User: The target is a type IV secretion system protein from Hyphomicrobiales, possibly just one domain of it.

Target sequence: AASKFLGDNSTSQTSANDFYAQELARVQNRNAGQMSLGQQIYDAATKRIEGIDQLRQQISSASDAKDIADLQARIQAESAFLQTDLLRMQGLQMVQQAQAQVEDQRKAEDWRKRIDTMNTALSQ

Starting minibinder sequence: NPFYTITQLTKLMQELMKLLQELKENPDDEGGKSTLAEMIKKLKGYVSPESREELEELLRELESGEISPKEAVVEALKIVLAEIDELQ

Here is the predicted structure of the unmutated complex.
């Protein structure tokens, strides 16, 4: 899945979305422990990047000024949604980190209770 | 503008993460619970009516002591992420 993102990529080499493609790959790698939701966001973002590249190709073959302006506006909208995809993956990472911190504290408290119980038993 | 709203929600999630770290370092800090309550109230302005109801219940649970502040941060983050997913 990560290689499908074309993260070394460069599907266009000249595309403004190359930065977003690289950032999505980095976020996906950090979220490797939650495959289902993270993969869904990654797949949607990848399809969006491919759509942006297709829109750029349509601009290069278009000659009508209105058609070019419409395609440029659509690229701007899709690029904003791509930025939103990155924010969603970052949000998922924040939830995962917060859940892990709370669980680690609970484990540490349980361990302390077991140690205290053992020390009491050994004092008898 | 959904992009502005999602950006603001993400910034608030970052602030919640910072607060979680502060709660870990100072678990008896009364100010942390008050700060969290204010963040939850602020979040209500950016979300759907359904998420607002969830945040209001969370705030009630926090103020009554039914949920710890650290657990409340986790629940707030989950509510905000679900809201961001719905704005797509």
């Amino acid at each position: 899945a990560a290689s499908k993102f074309l993260g070394d990529n460069s599907t266009s080499q000249t595309s403004a979305n190359d930065f977003y493609a690289q950032e999505l790959a980095r976020v996906q790698n950090r979220n490797a422990g939650q495959m289902s939701l993270g993969q869904q966001i990654y797949d949607a973002a990848t399809k969006r990047i491919e759509g942006i590249d297709q829109l750029r190709q349509q601009i290069s073959s278009a000659s009508d000024a209105k058609d070019i302006a419409d395609l440029q506006a659509r690229i701007q909208a899709e690029s904003a949604f791509l930025q939103t995809d990155l924010l969603r993956m970052q949000g998922l990472q924040m939830v995962q980190q917060a859940q892990a911190q709370v669980e680690d504290q609970r484990k540490a408290e349980d361990w302390r209770k077991r140690i205290d119980t053992m020390n009491t038993a050994l004092s008898q | 503008n959904p992009f502005y709203t999602i950006t603001q929600l993400t910034k608030l999630m970052q602030e919640l993460m910072k607060l979680l770290q502060e709660l870990k370092e100072n678990p008896d800090d009364e100010g942390g619970k008050s700060t969290l309550a204010e963040m939850i109230k602020k979040l209500k302005g950016y979300v759907s009516p359904e998420s607002r109801e969830e945040l209001e219940e969370l705030l009630r649970e926090l103020e009554s002591g039914e949920i710890s502040p650290k657990e409340a941060v986790v629940e707030a983050l989950k509510i905000v992420l679900a809201e961001i997913d719905e704005l797509q």

Reply: All structures and binding effects discussed here are computational predictions, not measurements.

User: What does L77M, in the binder's fourth helix, do?

Reply: The modelled interface deteriorates. L77 only grazes target M94, V95 and A98, and with methionine there is no reliable placement of the binder from which to read new contacts. The branched leucine may support the helix packing better than a flexible methionine does, but its faint target contacts don't explain the result. The starting design remains the parent sequence.

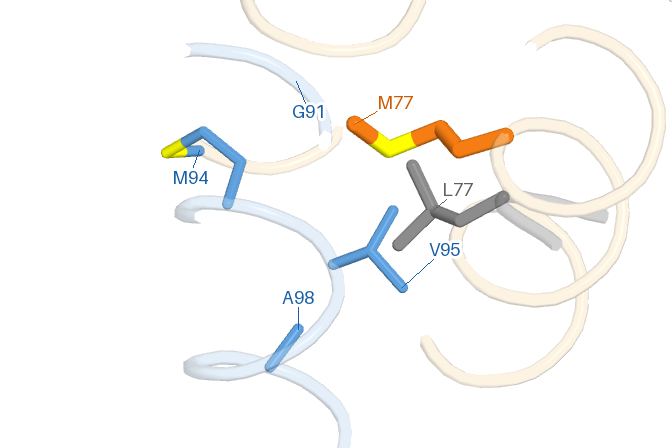
L77M near target G91, M94, V95 and A98, with the old side chain in gray, the new one in orange and the target's residues in blue. Only one of the repeated predictions is pictured each time, with dashes for its possible hydrogen bonds; the text follows the consensus of the predictions, so the two can differ.

User: What about K24M in the first helix together with K78M in the fourth?

Reply: This design ranks higher and becomes the parent sequence. K24 hardly reaches target Q101, whereas M24 rests against Q97, A98 and Q101. K78 lies against target Q99, while M78 meets Q34, L92 and V95. Methionine keeps much of lysine's reach without the charge, which plausibly suits these partly nonpolar surfaces.

The binder also shifts. Its I6 moves from target L87 to F81, its T10 leaves L87 and hydrogen bonds to T84, its M13 picks up L87, and its F3 leaves A80. Neither substitution can be credited alone.

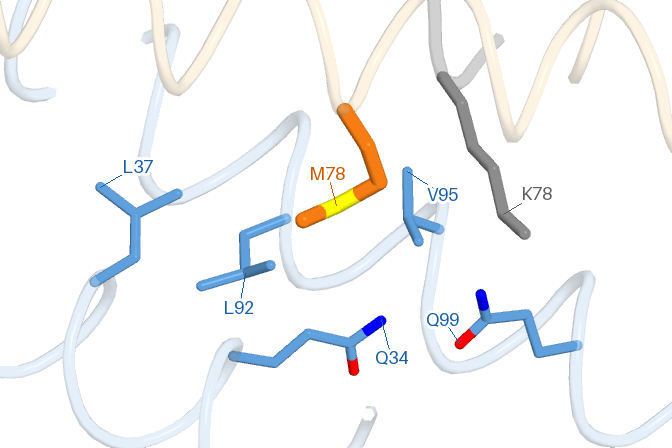
K78M with target Q34, L37, L92, V95 and Q99.

User: How does D85G, near the end of the fourth helix, fare?

Reply: The ranking is essentially unchanged. Binder D85 sits against target L37 and forms a salt bridge with R88, which glycine only brushes. The hydrogen bonds from binder T10 to target T84 and from binder Q88 to target R88 also disappear. The contacts don't explain why this costs so little, though exposed salt bridges often contribute modestly because water competes for both partners. The parent sequence stays.

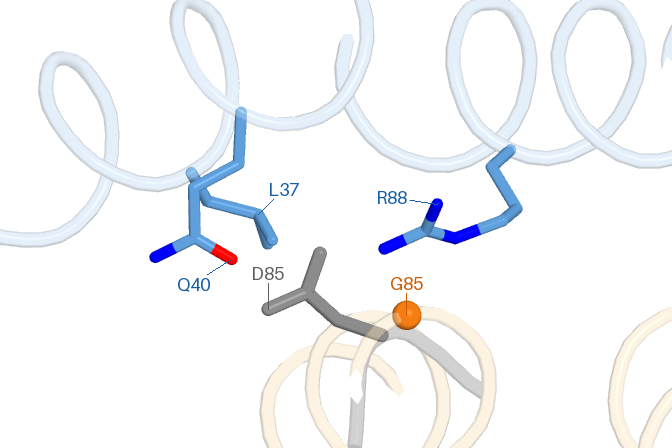
D85G with target L37, Q40 and R88.

User: And F3I with M24H, at opposite ends of the first helix?

Reply: The calculation strongly disfavors the pair, so it is dropped. Binder F3 leans on target F81, but I3 finds no lasting partner. H24 hydrogen bonds to target Q101 in place of methionine's broader packing across Q97, A98 and Q101, and binder T10 loses its bond to target T84. A polar ring may be a poor replacement for that nonpolar coverage, although the two substitutions aren't separated here.

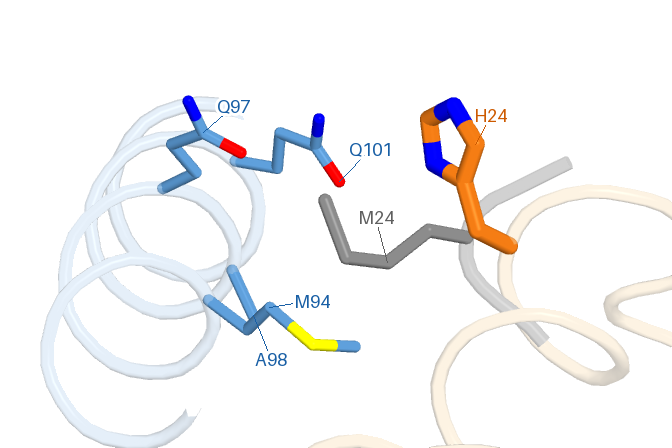
M24H with target M94, Q97, A98 and Q101.

User: What happens with L20F and M24I, a turn apart in the first helix?

Reply: The design ranks far lower and is set aside. In the parent sequence, L20 covers target M94 and A98, with M24 continuing along the same target helix. With both changed, the prediction gives no trustworthy binding arrangement. Both new residues are hydrophobic, so shape is the likelier problem: phenylalanine is bulky and rigid, and isoleucine is shorter than methionine. Either or both could be responsible.

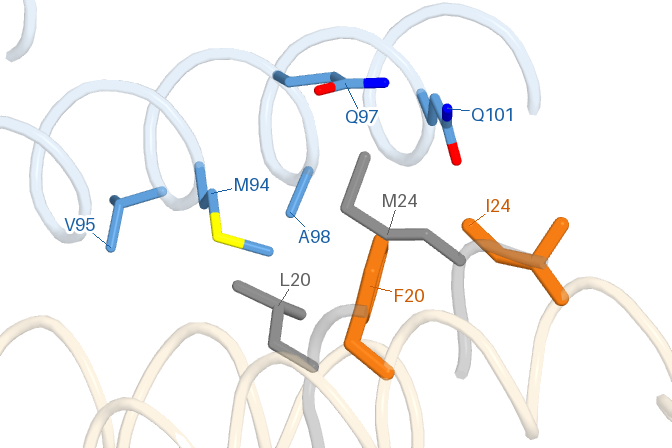
L20F and M24I with target M94, V95, Q97, A98 and Q101.

User: What does L20H do by itself?

Reply: The modelled interaction gets weaker. Histidine keeps leucine's contact with target M94 but lets go of A98. Binder V74 gains target A98 and binder L77 gains G91, while the binder's first helix loses its contacts from I6 to F81, T10 to T84 and M24 to Q97. A flat, polar ring probably fits this small nonpolar patch less well than leucine, which is retained.

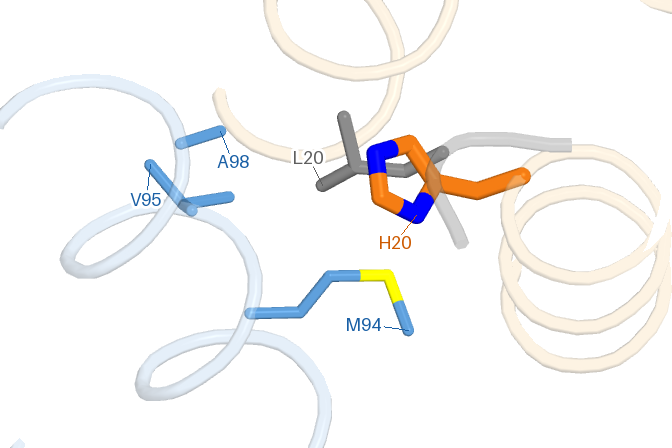
L20H with target M94, V95 and A98.

User: And L20R?

Reply: It is expected to hurt badly. Arginine likewise touches target M94 without A98, and the same first-helix contacts are lost, while binder V74 reaches A98 and binder L77 reaches M94. The patch offers no acidic partner for a positive charge. Taken together, the variants suggest that position 20 needs a moderately sized aliphatic side chain, and L20 stays.

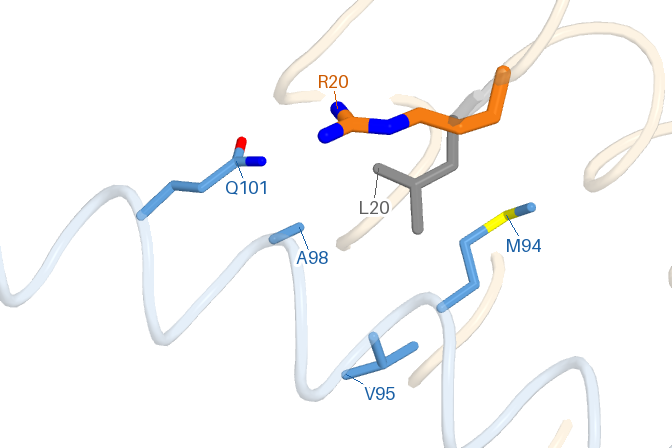
L20R with target M94, V95, A98 and Q101.

User: How about Q88L, at the binder's C-terminus?

Reply: The modelled interface deteriorates sharply, and the substitution is not kept. Q88 hydrogen bonds to target D85 and R88, whereas leucine can only lie against T84 and R88. The binder repositions: its F3 gains target A80 and T84, and its T10 trades the T84 hydrogen bond for contact with L87. Binder I6 parts from target F81, and binder M13 from L87. The cost may reflect this wider rearrangement more than the lost terminal hydrogen bonds.

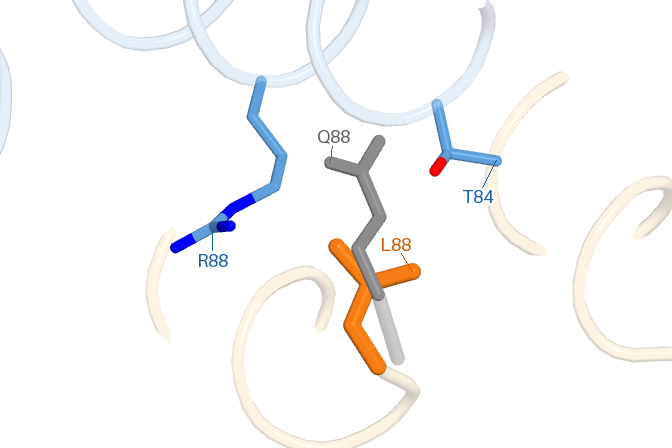
Q88L with target T84 and R88, the old binder overlaid on the new pose.

User: What does L81I do in the fourth helix?

Reply: The calculation favors it, and it joins M24 and M78 in the parent sequence. Leucine nestles against target L37, R88 and L92. Isoleucine keeps these, adds G91, and makes a hydrogen bond with R88 involving the backbone. Binder D85 gains a hydrogen bond to target Q40, while binder Q88 gives up its bonds to target D85 and R88. The two side chains are isomers, so the gain probably comes from shape, with the earlier branch fitting the space beside a glycine.

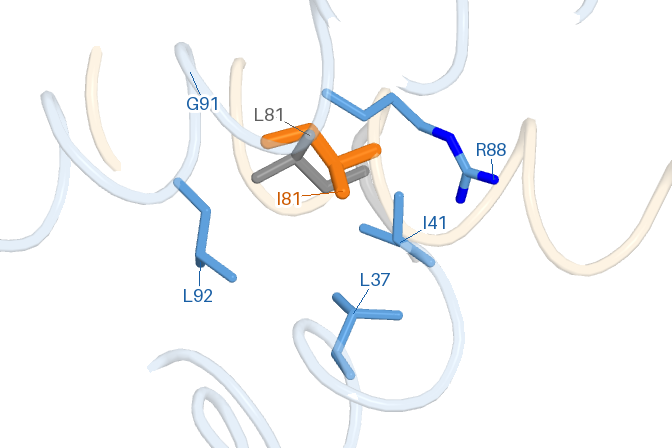
L81I with target L37, I41, R88, G91 and L92.

User: What about the charge reversal E54K in the third helix?

Reply: It makes no appreciable difference to the ranking. E54 hydrogen bonds to the backbone of target A1, and lysine has no persistent target contact. Binder Q88 regains its bond to target D85. A contact with a loose chain end probably contributes little. The parent sequence is unchanged.

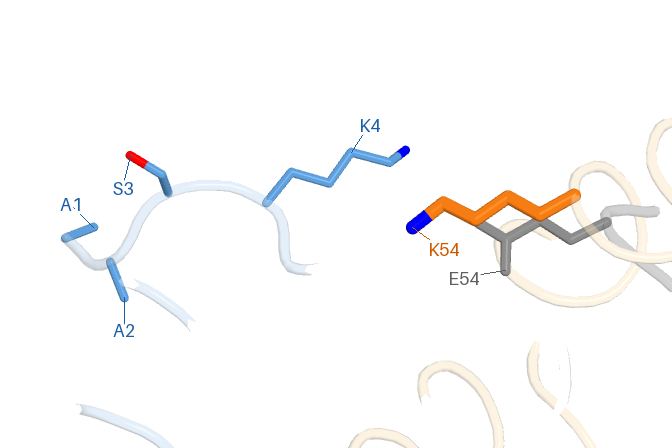
E54K with target A1, A2, S3 and K4.

User: And M13F in the first helix with V73T in the fourth?

Reply: The design ranks lower and is not carried forward. Binder M13 lies against target L87 and R88, and phenylalanine extends this to G91. However, binder I81 loses G91, binder D85 loses L37, and binder T10 loses its bond to T84, even as binder Q88 bonds again to target D85 and R88. The ring may crowd the space that I81 uses. Position 73 has no stable target contact with either residue, but threonine could still affect the binder's own packing.

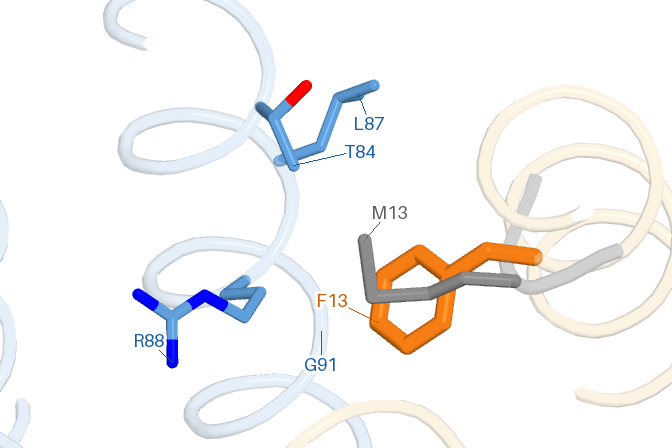
M13F with target T84, L87, R88 and G91.

User: What does Q88M do at the C-terminus?

Reply: The modelled interaction stays about as strong. In the current parent sequence, Q88 hydrogen bonds to target R48, and methionine exchanges that for nonpolar contact with F81. This position evidently doesn't always need a polar group. The contrast with leucine could reflect methionine's flexibility or the different parent sequence. Q88 is retained.

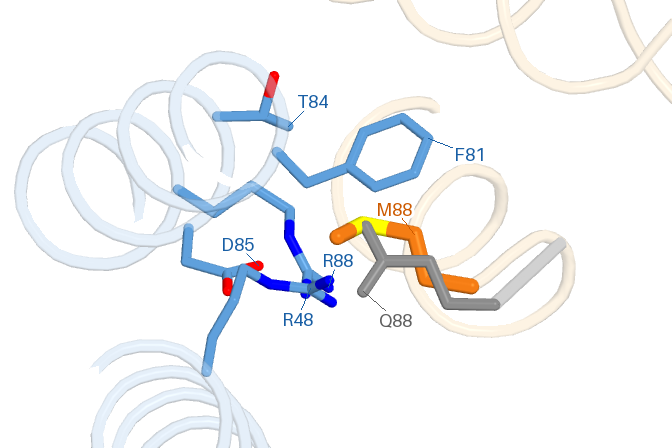
Q88M with target R48, F81, T84, D85 and R88.

User: And P2M, at the start of the first helix?

Reply: The design ranks level with the parent sequence, which stays. Neither proline nor methionine holds a contact with the target, so the extra hydrophobic surface appears to go unused.

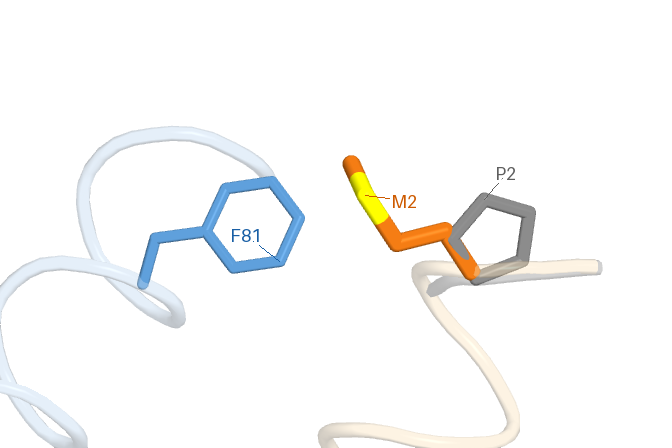
P2M with target F81.

User: How does T10N fare, further along that helix?

Reply: The calculation disfavors it. Asparagine preserves threonine's hydrogen bond to target T84 and adds packing against T84 and L87. Binder D85 presses against target R88 but loses its bond to Q40. The added contacts don't account for the decline, though the longer amide may subtly alter how the helices meet. T10 stays.

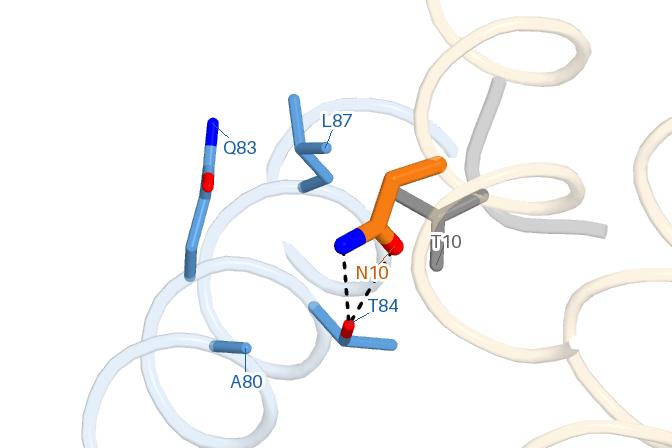
T10N with target A80, Q83, T84 and L87.

User: What about T10I?

Reply: The modelled interaction weakens. Isoleucine touches target T84 but has no hydroxyl to bond with it. Binder F3 and I6 both leave target F81, and binder I84 leaves T84, while binder Q88 gains a bond to R88. Since asparagine keeps the T84 bond and also ranks lower, threonine's small size may matter along with its polarity. It remains in place.

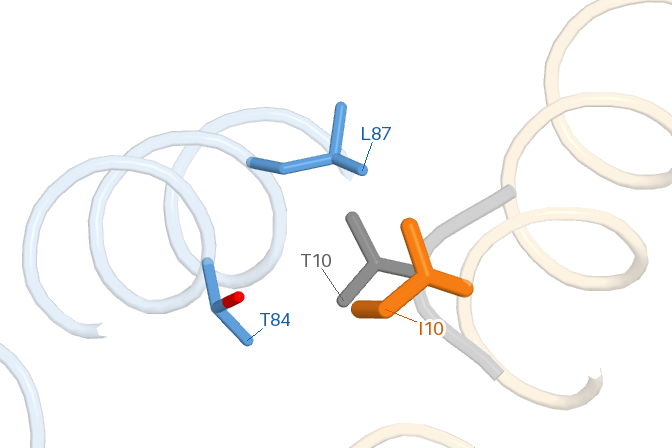
T10I with target T84 and L87.

User: What if M13F is paired with L87M, near the binder's C-terminus?

Reply: This combination is expected to hurt and is left out. F13 again adds target G91 to methionine's contacts with L87 and R88, and again binder I81 loses G91 and binder T10 loses its bond to T84. Binder Q88 gains target F81 as binder F3 leaves it. Binder position 87 stays clear of the target with either residue. The repeated pattern points toward crowding by F13, although no design tests it alone.

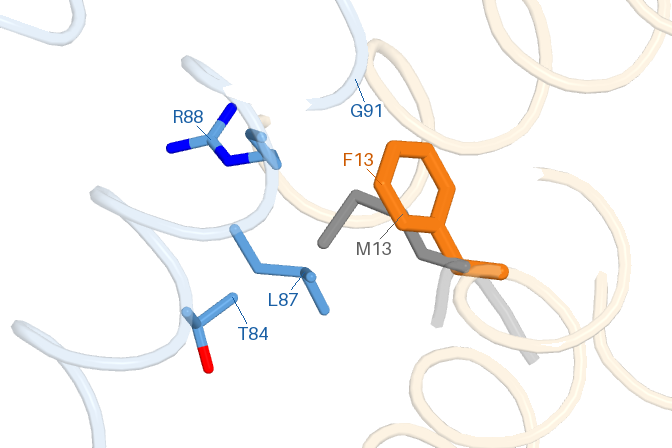
M13F with target T84, L87, R88 and G91.

User: And V74P with A82D, both in the fourth helix?

Reply: The calculation is roughly indifferent. V74 contacts target V95 and Q99, and proline keeps only V95. A82 sits against target A2 and F5, while aspartate merely skims L37. Binder K70 gains packing on target Q101, and binder D85 loses its bond to Q40. Proline usually strains a helix, and the contacts don't explain this tolerance. Neither substitution is adopted.

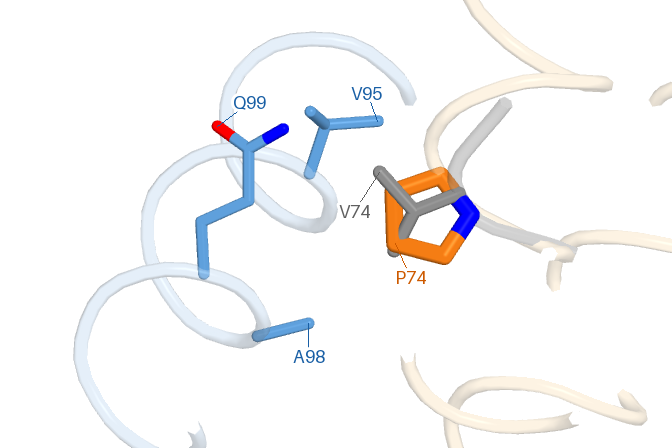
V74P with target V95, A98 and Q99.

User: What does E50Q do in the third helix?

Reply: The ranking holds steady. E50 scarcely touches target A1, and glutamine makes no consistent contact, so the charge at this peripheral site seems unimportant. The parent sequence stays.

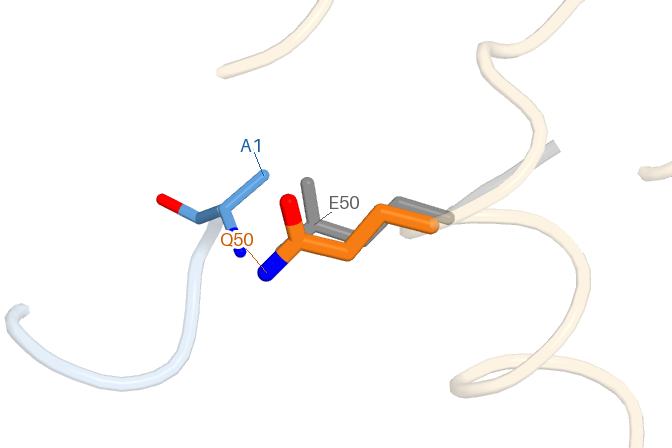
E50Q with target A1.

User: And F3G, near the binder's N-terminus?

Reply: The modelled interface is about as good as before, and F3 is kept. The ring lies against target A77 and F81, while glycine only just reaches F81, so this edge contact appears dispensable. That makes M24H the likelier cause of the decline with F3I and M24H, though the parent sequence and the residue at position 3 both differ.

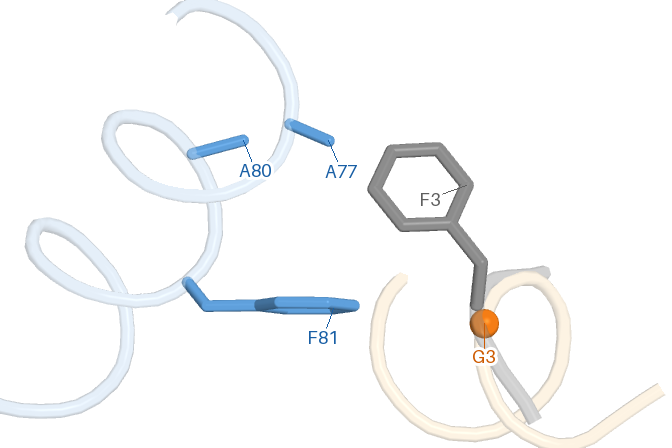
F3G with target A77, A80 and F81.

User: Which design is best overall, and what does this target want from a binder?

Reply: The best carries K24M, K78M and L81I. It ranks far above the starting design, and its interface is predicted with confidence.

Final sequence: NPFYTITQLTKLMQELMKLLQELMENPDDEGGKSTLAEMIKKLKGYVSPESREELEELLRELESGEISPKEAVVEALMIVIAEIDELQ

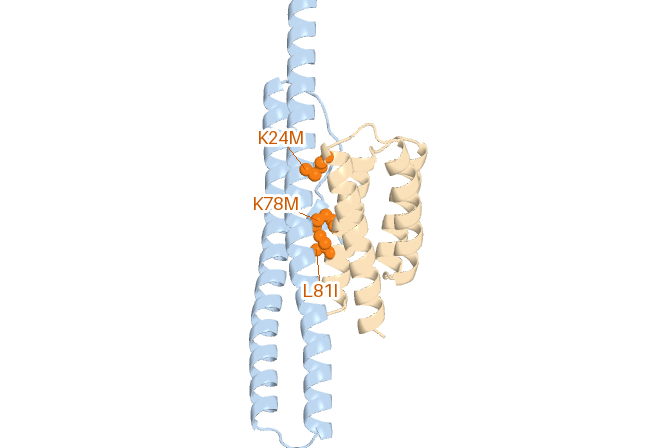
The whole final complex, with the target in pale blue, the binder in pale orange and the side chains that differ from the start as orange spheres.

The predictions favor well-fitted aliphatic side chains on the binder's first and fourth helices, laid along the target helix from T84 to Q101. On the first, they favor leucine at 20 over target M94 and A98, and a small, polar threonine at 10 beside target T84. Flexible methionines appear to suit 13, against target L87 and R88, and 24, against Q97, A98 and Q101, though these are only tested in pairs.

On the fourth helix, they favor leucine at 77 by target V95 and isoleucine at 81 among target L37, R88, G91 and L92. Methionine at 78, introduced together with M24, covers target F5, L6, L92 and V95.

The calculation disfavors polar or charged residues at binder position 20, asparagine or isoleucine at 10, methionine at 77, leucine at 88 in the parent sequence tested, and the designs with aromatic rings at 13, 20 or 24. Binder positions 2, 3, 50, 54 and 85 each tolerate a change without gain. In these predictions, a good fit in the central packing seems to matter more than additional contacts or peripheral charges.